Nanobody Design Against a LytTR Family Regulator: Lecture Notes on Side Chains at an Interface

The target is a LytTR family transcriptional regulator from Emticicia.

Target sequence: METKIRKPHRTHTKLLFKASENIVRLEANINYTTFILNGGKQKVMSYTLKMYDTILPHSFIRVNRSCIVNVNFIANLNFDHKTVVLKDGTEILISRRRLEAVRQNTLAVA

Starting nanobody, numbered sequentially along the chain: QVQLVESGGGLVQAGGSLRLSCAASGSNVRYGIMGWYRQAPGKQRELVAAIDYGGDTDYADSVKGRFTLSRDNAKNTVYLQMNSLKPEDTAVYYCNVFIRDQYWGQGTQVTVSS

Folding the sequences together gives this model.
């Protein structure tokens, strides 16, 4: 359905510059990206996940085709099981091809 | 490395107009969020306007309807058209690019006389 109404972009800059610590993860939708915020609020944005992967601070790590996570919200990271568990309990699989990149980017943050 | 080249500031009478330009160069600036912040004496630096690669804009409430930010993606250049200027708009205006980190221009003075 192509008529889906996008949220206004007025907080785009604030989310990325001033409030990025409040962003838990990003999830891909077909033509949109959903920001999941601490506390459960969601904001739908017009960039693709690939574009956000290009511009986000290094604390944001792409873990699979559909998800970028904020390392500050990781509770458990298990490379043997290829899983990330977030502080809210969400479990996310790391794609095989991204394992080394995730390892390198989480070492720099930890 | 990101380099920012600003131009267009100056002195103008209230009700007048100015146009600021900022050209960005460097690695990966293409998808960066570009825009302008300003800082008046004794005040915190505040967002004026920002524009993303797709052309979506965000404006401070105090400038909505008077300022227009546009972007030429081929040149990685943003233009801030400032109309109906007020003395309250007097500030140093800083170009900004957000790509992984924030990068700042050196600032250009805008002075609006009554």
């Amino acid at each position: 359905m192509e008529t889906k109404i996008r949220k206004p972009h007025r907080t785009h800059t604030k989310l990325l510059f001033k409030a990025s610590e409040n962003i838990v993860r990003l999830e891909a939708n077909i033509n949109y990206t959903t920001f999941i915020l601490n506390g459960g609020k969601q904001k739908v944005m017009s960039y693709t996940l690939k574009m956000y992967d290009t511009i986000l601070p290094h604390s944001f790590i792409r873990v699979n085709r559909s998800c970028i996570v904020n390392v500050n919200f990781i509770a458990n990271l298990n490379f043997d099981h290829k899983t990330v568990v977030l502080k809210d309990g969400t479990e996310i699989l790391i794609s095989r091809r991204r394992l080394e990149a995730v390892r390198q980017n989480t070492l720099a943050v930890a | 490395q990101v380099q920012l080249v600003e131009s267009g500031g100056g002195l103008v009478q209230a009700g007048g107009s100015l146009r600021l330009s900022c050209a960005a160069s460097g690695s990966n600036v293409r998808y960066g969020i570009m825009g302008w912040y300003r800082q008046a004496p004794g005040k915190q630096r505040e967002l004026v306007a920002a524009i993303d690669y797709g052309g979506d804009t965000d404006y401070a409430d105090s400038v909505k309807g008077r300022f227009t930010l546009s972007r030429d993606n081929a040149k990685n250049t943003v233009y801030l058209q400032m109309n109906s200027l007020k003395p309250e708009d007097t500030a140093v205006y800083y170009c900004n690019v957000f790509i992984r980190d924030q990068y700042w221009g050196q600032g250009t003075q805008v002075t609006v006389s009554s």

Every structure and every ranking below is computed; none of it has been tested by experiment.

1. The first mutation is Phe98 to Lys, in CDR3 of the nanobody. Predicted binding is weaker, and the starting design stays the template. Phe98 packs against the target's Leu16, Phe17 and Pro57, a largely greasy surface. With Lys98 the model no longer settles on a reliable arrangement, so no new contacts can be read. A likely reason is that, in this setting, a charged chain replaces an aromatic ring that suited its greasy neighbours.

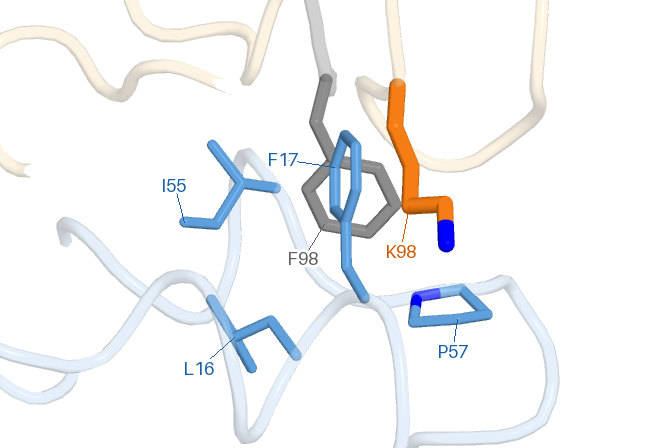
Phe98 to Lys, with the old side chain in gray, the new one in orange and the target's Leu16, Phe17, Ile55 and Pro57 in blue. Each close-up shows one of several predicted models, with close polar atoms joined by dashes; a bond that most other predictions lack is treated as absent in the text.

2. The next mutation is Tyr53 to Met, in CDR2. The variant comes out ahead in the prediction and becomes the template, so Met53 is carried forward. Tyr53 had only a marginal contact with the target's Tyr47, whereas Met53 packs against it. Nearby, the binder's Asp52 now packs on the target's His12, while the binder's Asp56 gives up its packing on His9. The gain plausibly comes from methionine's greasy side chain resting against the aromatic ring of Tyr47.

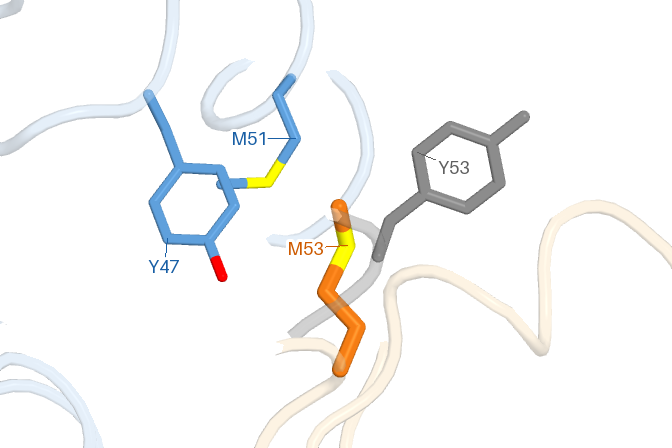
Tyr53 to Met, shown with the target's Tyr47 and Met51.

3. Phe98 to Lys is tried again, now on the template with Met53. Computed binding goes down, and the template is unchanged. Before the mutation, Phe98 packs on the target's Phe17 and Pro57; afterwards, Lys98 keeps Phe17 but loses Pro57. The binder's Arg100 also gains a salt bridge with the target's Asp53, which evidently does not rescue the ranking. The lost greasy contact may be the larger effect here.

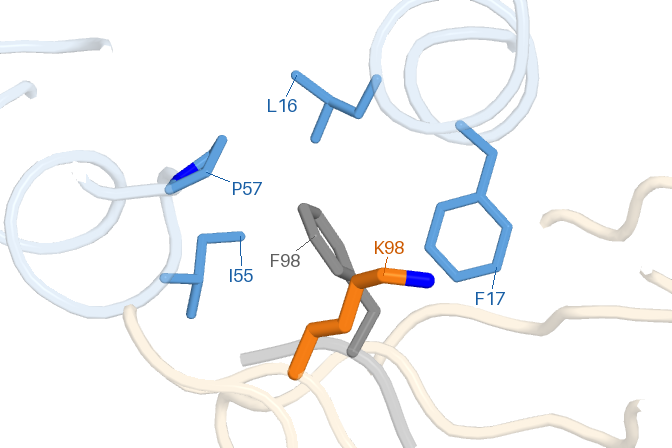
Phe98 to Lys on the Met53 template, shown with the target's Leu16, Phe17, Ile55 and Pro57.

4. This variant combines Asn28 to His in CDR1, Met53 to Arg in CDR2 and Arg100 to Leu in CDR3. Predicted affinity is far lower, and all three mutations are dropped. In the template, Asn28 packs on the target's Thr54 and Met53 on Tyr47. Arg100 uses its side chain to hydrogen-bond to the backbone of Asp53, Thr54 and Leu56, shares a backbone-backbone hydrogen bond with Ile55, and packs on Pro57 and His58. The variant has no dependable modelled pose. Leucine cannot replace arginine's side-chain hydrogen bonds, but with three changes made together, the share of each is unknown.

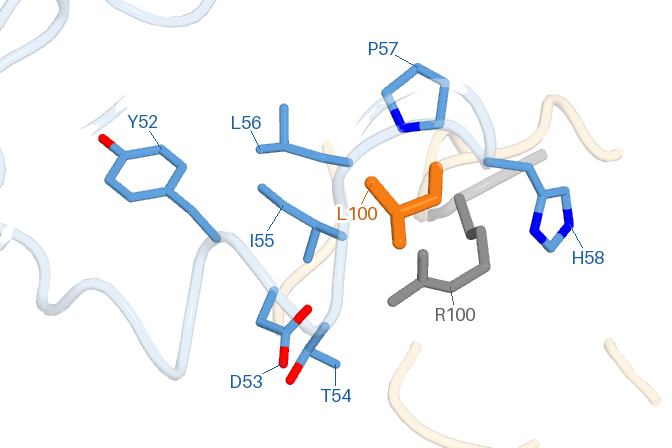
Arg100 to Leu, with the variant laid onto the earlier design's pose, and the target's Tyr52, Asp53, Thr54, Ile55, Leu56, Pro57 and His58.

5. Three mutations come together: Tyr31 to Ile and Ile33 to Leu in CDR1, and Phe98 to Lys in CDR3. The variant is superior by the score, so all three join Met53 in the template. Ile31 keeps the contact with the target's Thr54 and adds Ile55; Leu33 keeps Leu16 and Phe17 and also adds Ile55. Lys98 retains only Phe17, as in variant 3. Elsewhere, the binder's Leu47 packs on the target's Lys18, and Arg100 forms a salt bridge with Asp53. The extra greasy contact with Ile55 may help, but the trio can only be judged as a set.

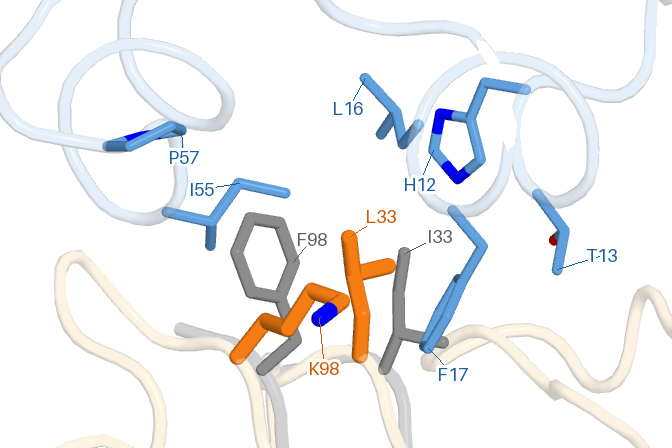
Ile33 to Leu and Phe98 to Lys, shown with the target's His12, Thr13, Leu16, Phe17, Ile55 and Pro57.

6. Arg100 to Gly, in CDR3, is tested alone. Predicted binding is weaker, and Arg100 stays in the template. The arginine side chain hydrogen-bonds to the backbone of the target's Asp53 and Leu56, forms a salt bridge with Asp53, and packs on Pro57 and His58. Gly100 keeps only backbone-backbone hydrogen bonds, to Thr54 and Ile55. The binder's Ile31 gains packing on Met51, while its Ile99 loses Ile55. The simplest inference is that glycine, having no side chain, cannot supply arginine's charge or reach.

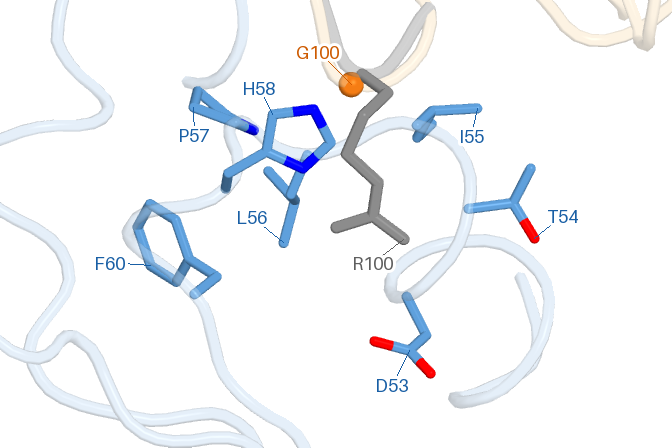
Arg100 to Gly, shown with the target's Asp53, Thr54, Ile55, Leu56, Pro57, His58 and Phe60.

7. The mutation is Gly35 to Leu, in CDR1. The variant falls far behind in the prediction, and Gly35 is kept. Gly35 sits at the edge of contact with the target's Phe17, and with Leu35 the model gives no trustworthy pose. Leucine is greasy, like much of its surroundings, so size is the likelier problem: there may be no room for a bulky side chain.

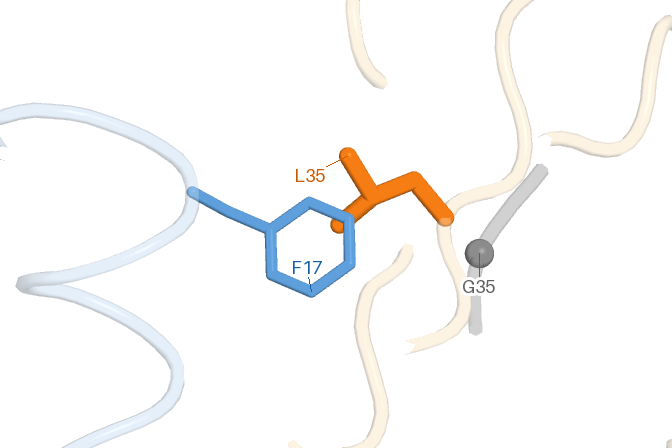
Gly35 to Leu, with the variant laid onto the earlier design's pose, and the target's Phe17.

8. Gly32 to Ala, also in CDR1, adds a single methyl group. Computed binding goes up, and Ala32 enters the template. Neither Gly32 nor Ala32 has a steady contact with the target. The one recorded change is that the binder's Tyr37, a framework residue, now packs on the target's Phe17. Any benefit is therefore probably indirect, and the contacts do not show how it arises.

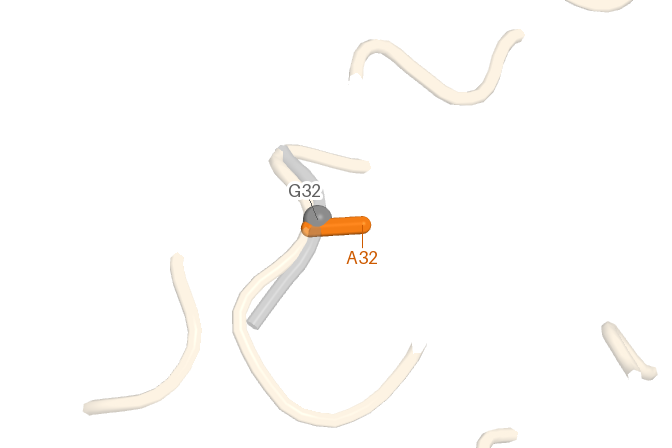
Gly32 to Ala, with no target residue close enough to be drawn.

9. Lys98 to Phe puts the starting residue back in CDR3, this time beside Ile31, Ala32 and Leu33. Predicted affinity is lower, and Lys98 stays. Lys98 packs on the target's Phe17; Phe98 packs on Pro57 instead. The binder's Leu33 gains Thr13, but its Asp101 loses a hydrogen bond to the target's His58. That lost polar contact may contribute. Set beside variants 1 and 3, the result suggests that the better residue at 98 depends on its neighbours.

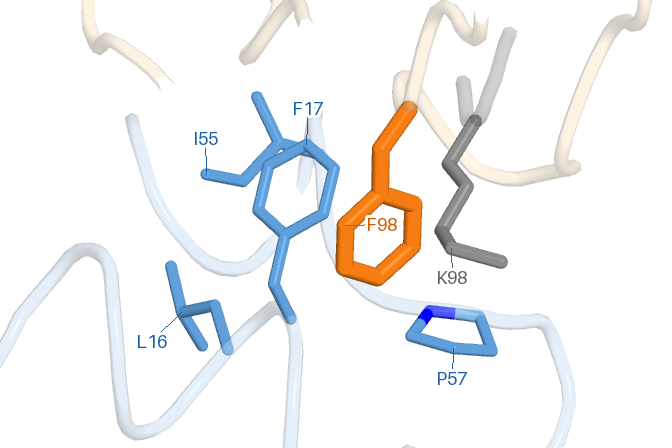
Lys98 to Phe, shown with the target's Leu16, Phe17, Ile55 and Pro57.

10. This variant joins Gly35 to Asn in CDR1, Asp56 to Leu in CDR2 and Lys98 to Gln in CDR3. Predicted binding is much weaker, and none of the three is kept. In the template, Asp56 hydrogen-bonds to the target's Thr13 through both its backbone and its side chain, Gly35 lies at the margin of Phe17, and Lys98 packs on Phe17. No reliable pose remains for the variant. Leucine cannot make the side-chain hydrogen bonds of aspartate, though the combination leaves the blame undivided.

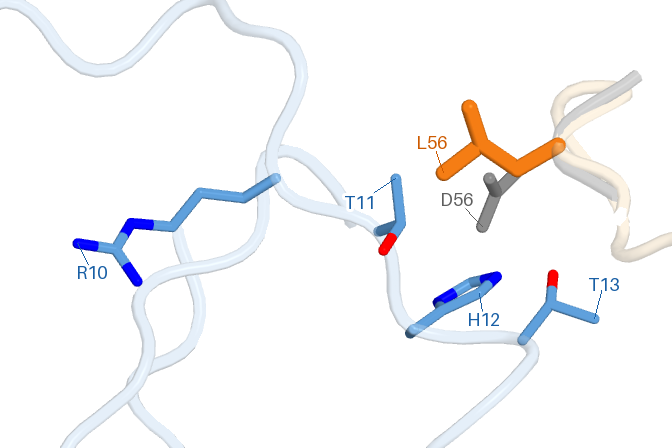
Asp56 to Leu, with the variant laid onto the earlier design's pose, and the target's Arg10, Thr11, His12 and Thr13.

11. Ile31 to Phe, Leu33 to Ile and Lys98 to Phe are made together, in CDR1 and CDR3. The variant is far inferior by the score, and the template stands. The whole modelled pose shifts. Phe31 keeps the target's Thr54 but loses Ile55; Ile33 leaves Leu16, Phe17 and Ile55 for His12; Phe98 packs on Leu16 and Pro57. The binder's Leu47 also loses Phe17 and Lys18. Less greasy contact around Ile55 may matter, but the three changes cannot be separated.

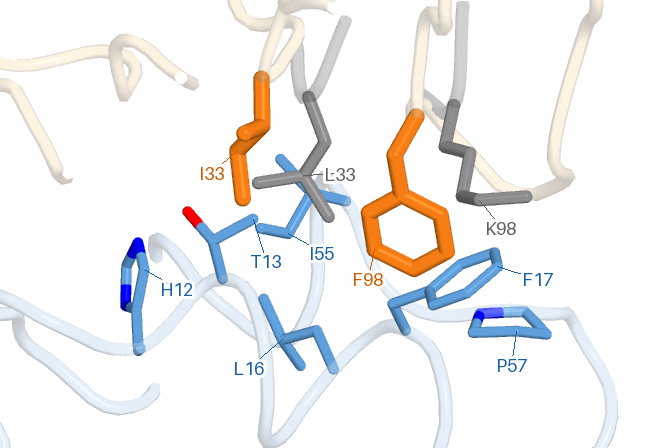
Leu33 to Ile and Lys98 to Phe, shown with the target's His12, Thr13, Leu16, Phe17, Ile55 and Pro57.

12. The mutations are Met34 to Arg in CDR1, Met53 to Phe in CDR2 and Lys98 to Phe in CDR3. Predicted affinity drops sharply, and all three are set aside. Phe53 packs on the target's Tyr47 and adds Met51, while Arg34, like Met34, makes only slight contact with Phe17. Phe98 trades Phe17 for Pro57. Two hydrogen bonds disappear: the binder's Asp52 to the target's Tyr47, and Asp101 to His58. These losses may contribute, but the drop cannot be assigned to one mutation.

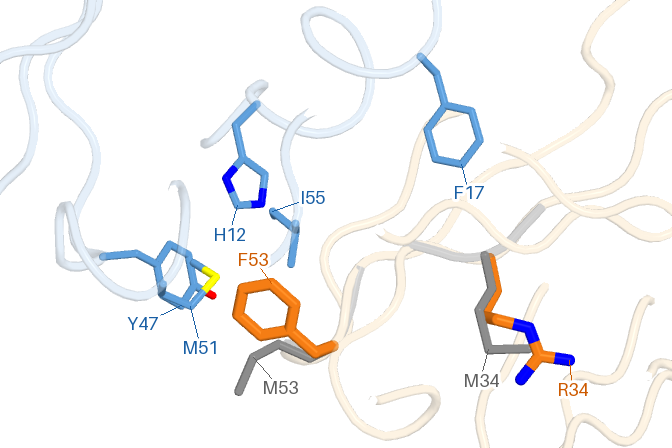
Met53 to Phe and Met34 to Arg, shown with the target's His12, Phe17, Tyr47, Met51 and Ile55.

13. Ile51 to Asn, in CDR2, is a single change. The variant comes out far behind in the prediction, and Ile51 remains. Ile51 has only a faint contact with the target's Thr13, yet with Asn51 the model cannot place the interface with confidence. So large an effect from so small a contact suggests that the greasy side chain matters mainly within the nanobody, where a polar one fits poorly.

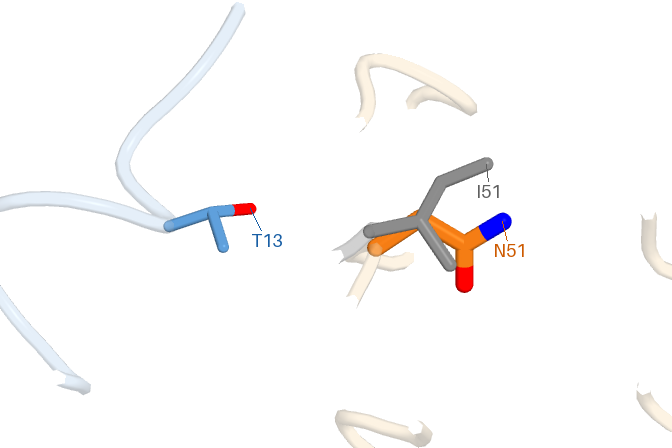
Ile51 to Asn, shown with the target's Thr13.

14. Asp52 to Thr, again in CDR2, comes next. Computed binding goes down by a wide margin, and Asp52 is retained. Asp52 hydrogen-bonds to the target's His12 and Tyr47 and also packs on His12. The model offers no dependable pose with Thr52. Threonine is still polar but carries no negative charge, so the loss of that charge beside His12 and Tyr47 is a plausible cause.

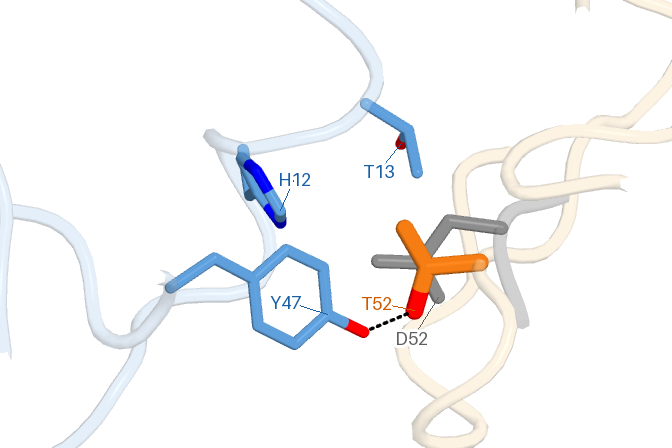
Asp52 to Thr, shown with the target's His12, Thr13 and Tyr47.

15. Ile31 to Tyr, Leu33 to Ile and Lys98 to Phe restore the starting residues at all three positions, while Ala32 and Met53 stay. Predicted binding is far weaker, and the template is unchanged. The pose shifts again. Tyr31 packs on the target's Met51 and Thr54, Ile33 only on His12, and Phe98 only on Leu16. The binder's Leu47 and Ala50 both lose Phe17. The reduced greasy contact with Phe17 and Ile55 may explain part of this, and the set again behaves as a unit.

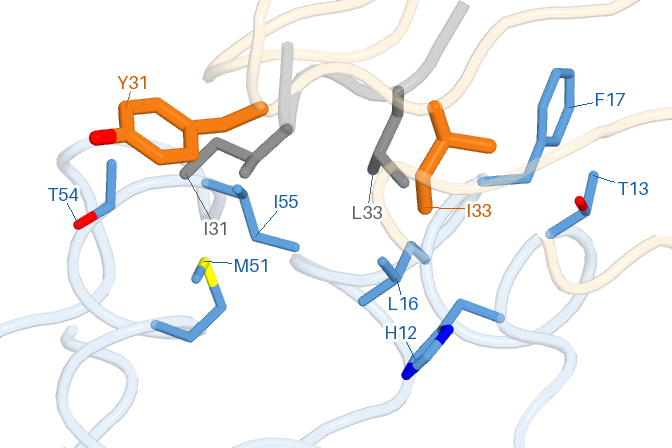
Leu33 to Ile and Ile31 to Tyr, shown with the target's His12, Thr13, Leu16, Phe17, Met51, Thr54 and Ile55.

16. Asp56 to Asn, in CDR2, swaps one side chain for another of nearly equal size. The variant is far inferior by the score, and Asp56 stays. The backbone hydrogen bond to the target's Thr13 survives, but the side chain's hydrogen bonds to Thr13 are gone. The binder's Asp52 also loses its packing on His12. Because size barely changes, the missing negative charge is the likeliest reason.

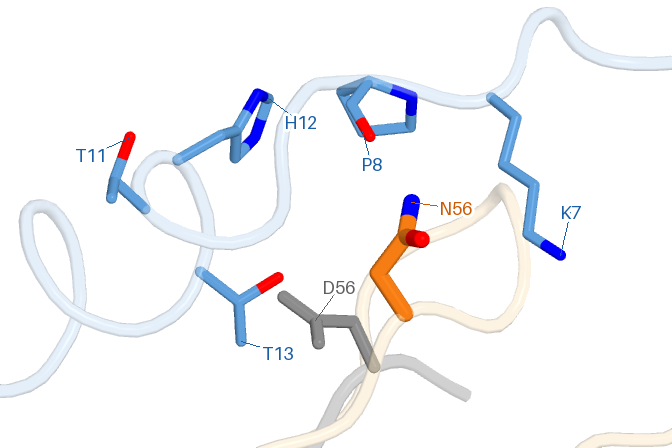
Asp56 to Asn, shown with the target's Lys7, Pro8, Thr11, His12 and Thr13.

17. Leu33 to Met, in CDR1, exchanges one greasy side chain for another. Predicted affinity is lower, and Leu33 is kept. Met33 holds every contact Leu33 had, with the target's Leu16, Phe17 and Ile55, and adds Thr13. The contacts therefore do not explain the result; they show only that more contacts need not mean a better ranking.

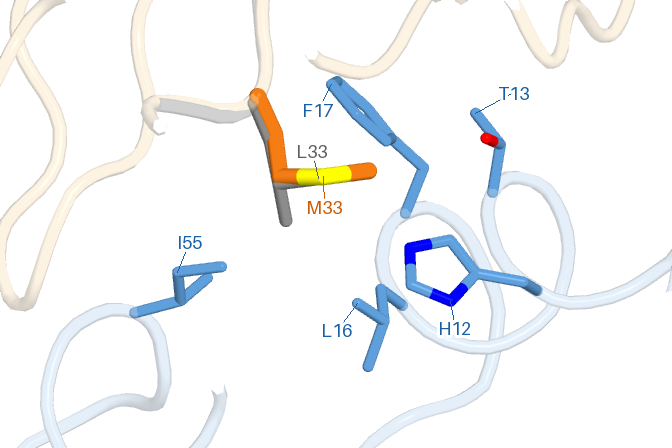
Leu33 to Met, shown with the target's His12, Thr13, Leu16, Phe17 and Ile55.

18. Gly54 to Ala in CDR2 is combined with Lys98 to Asn and Ile99 to Pro in CDR3. The variant ranks far behind the template in the prediction, and its mutations are rejected. Ala54 moves from the edge of the target's Tyr47 to the edge of Arg10. Asn98 packs on Ile55 rather than Phe17, and Pro99 gives up Thr54 but gains Phe17 and Pro57. Meanwhile, the binder's Asn28 and Ile31 lose Thr54, and Ile31 also loses Ile55. Weaker CDR1 packing may play a part, but no single mutation can be held responsible.

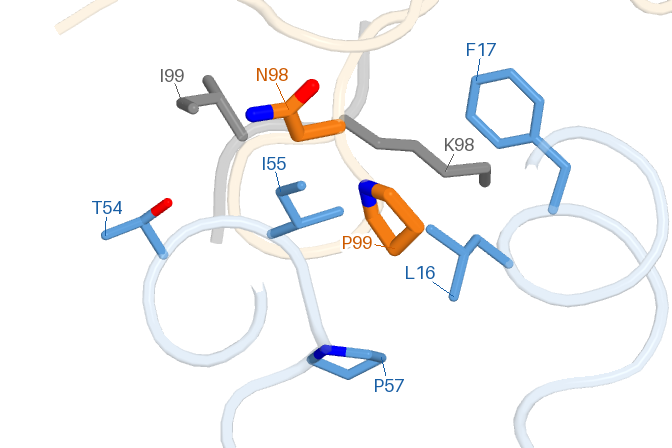
Ile99 to Pro and Lys98 to Asn, with the old binder laid onto the new pose, and the target's Leu16, Phe17, Thr54, Ile55 and Pro57.

The best design overall is the template set by variant 8. It carries Tyr31 to Ile, Gly32 to Ala, Ile33 to Leu, Tyr53 to Met and Phe98 to Lys. Its predicted binding is far stronger than that of the starting nanobody, with moderate confidence in the modelled interface.

Final sequence: QVQLVESGGGLVQAGGSLRLSCAASGSNVRIALMGWYRQAPGKQRELVAAIDMGGDTDYADSVKGRFTLSRDNAKNTVYLQMNSLKPEDTAVYYCNVKIRDQYWGQGTQVTVSS

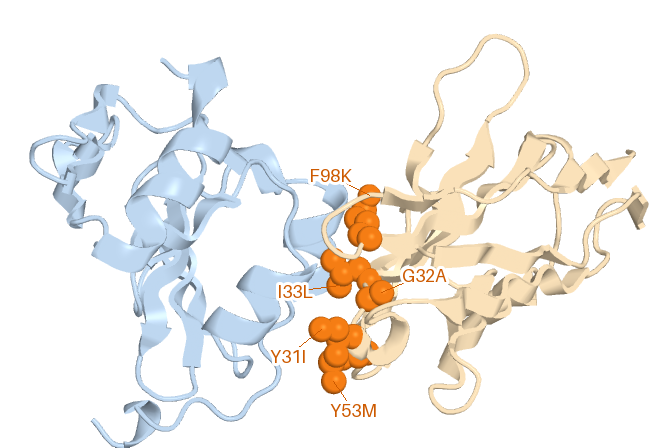
The whole final complex, with the target in pale blue, the binder in pale orange and the side chains that differ from the start as orange spheres.

What this target wants from a binder, as far as the predictions go, is a greasy centre held in place by charged and polar contacts. The centre is the target's Leu16, Phe17 and Ile55. The predictions favor Leu33 there, with Ile31 beside it; even methionine at 33 ranks lower. Lys98 is favored only in company: alone it ranks worse beside Tyr31 and Ile33, but with Ile31 and Leu33 in place, returning to phenylalanine ranks worse. Positions 31, 33 and 98 are best redesigned together.

Around this centre, the predictions favor aspartate at 52, facing His12 and Tyr47, and at 56, facing Thr13. Asparagine at 56 and threonine at 52 both cost a great deal, so polarity alone does not seem to be enough. At 100 they favor arginine, whose long, charged side chain reaches Asp53 and the neighbouring backbone; glycine ranks worse, and leucine failed only in a combination. At 53, methionine against Tyr47 is preferred to tyrosine, while arginine and phenylalanine remain unresolved because each came with other changes.

Some positions matter with little direct contact. The predictions favor small residues in part of CDR1: alanine at 32, and glycine at 35, where leucine ranks far worse. They also favor a greasy residue at 51. What to avoid, then, is bulk at 35, a polar side chain at 51, and the loss of negative charge at 52 or 56. Proline at 99 was tried only alongside other changes, so the case against it is weaker.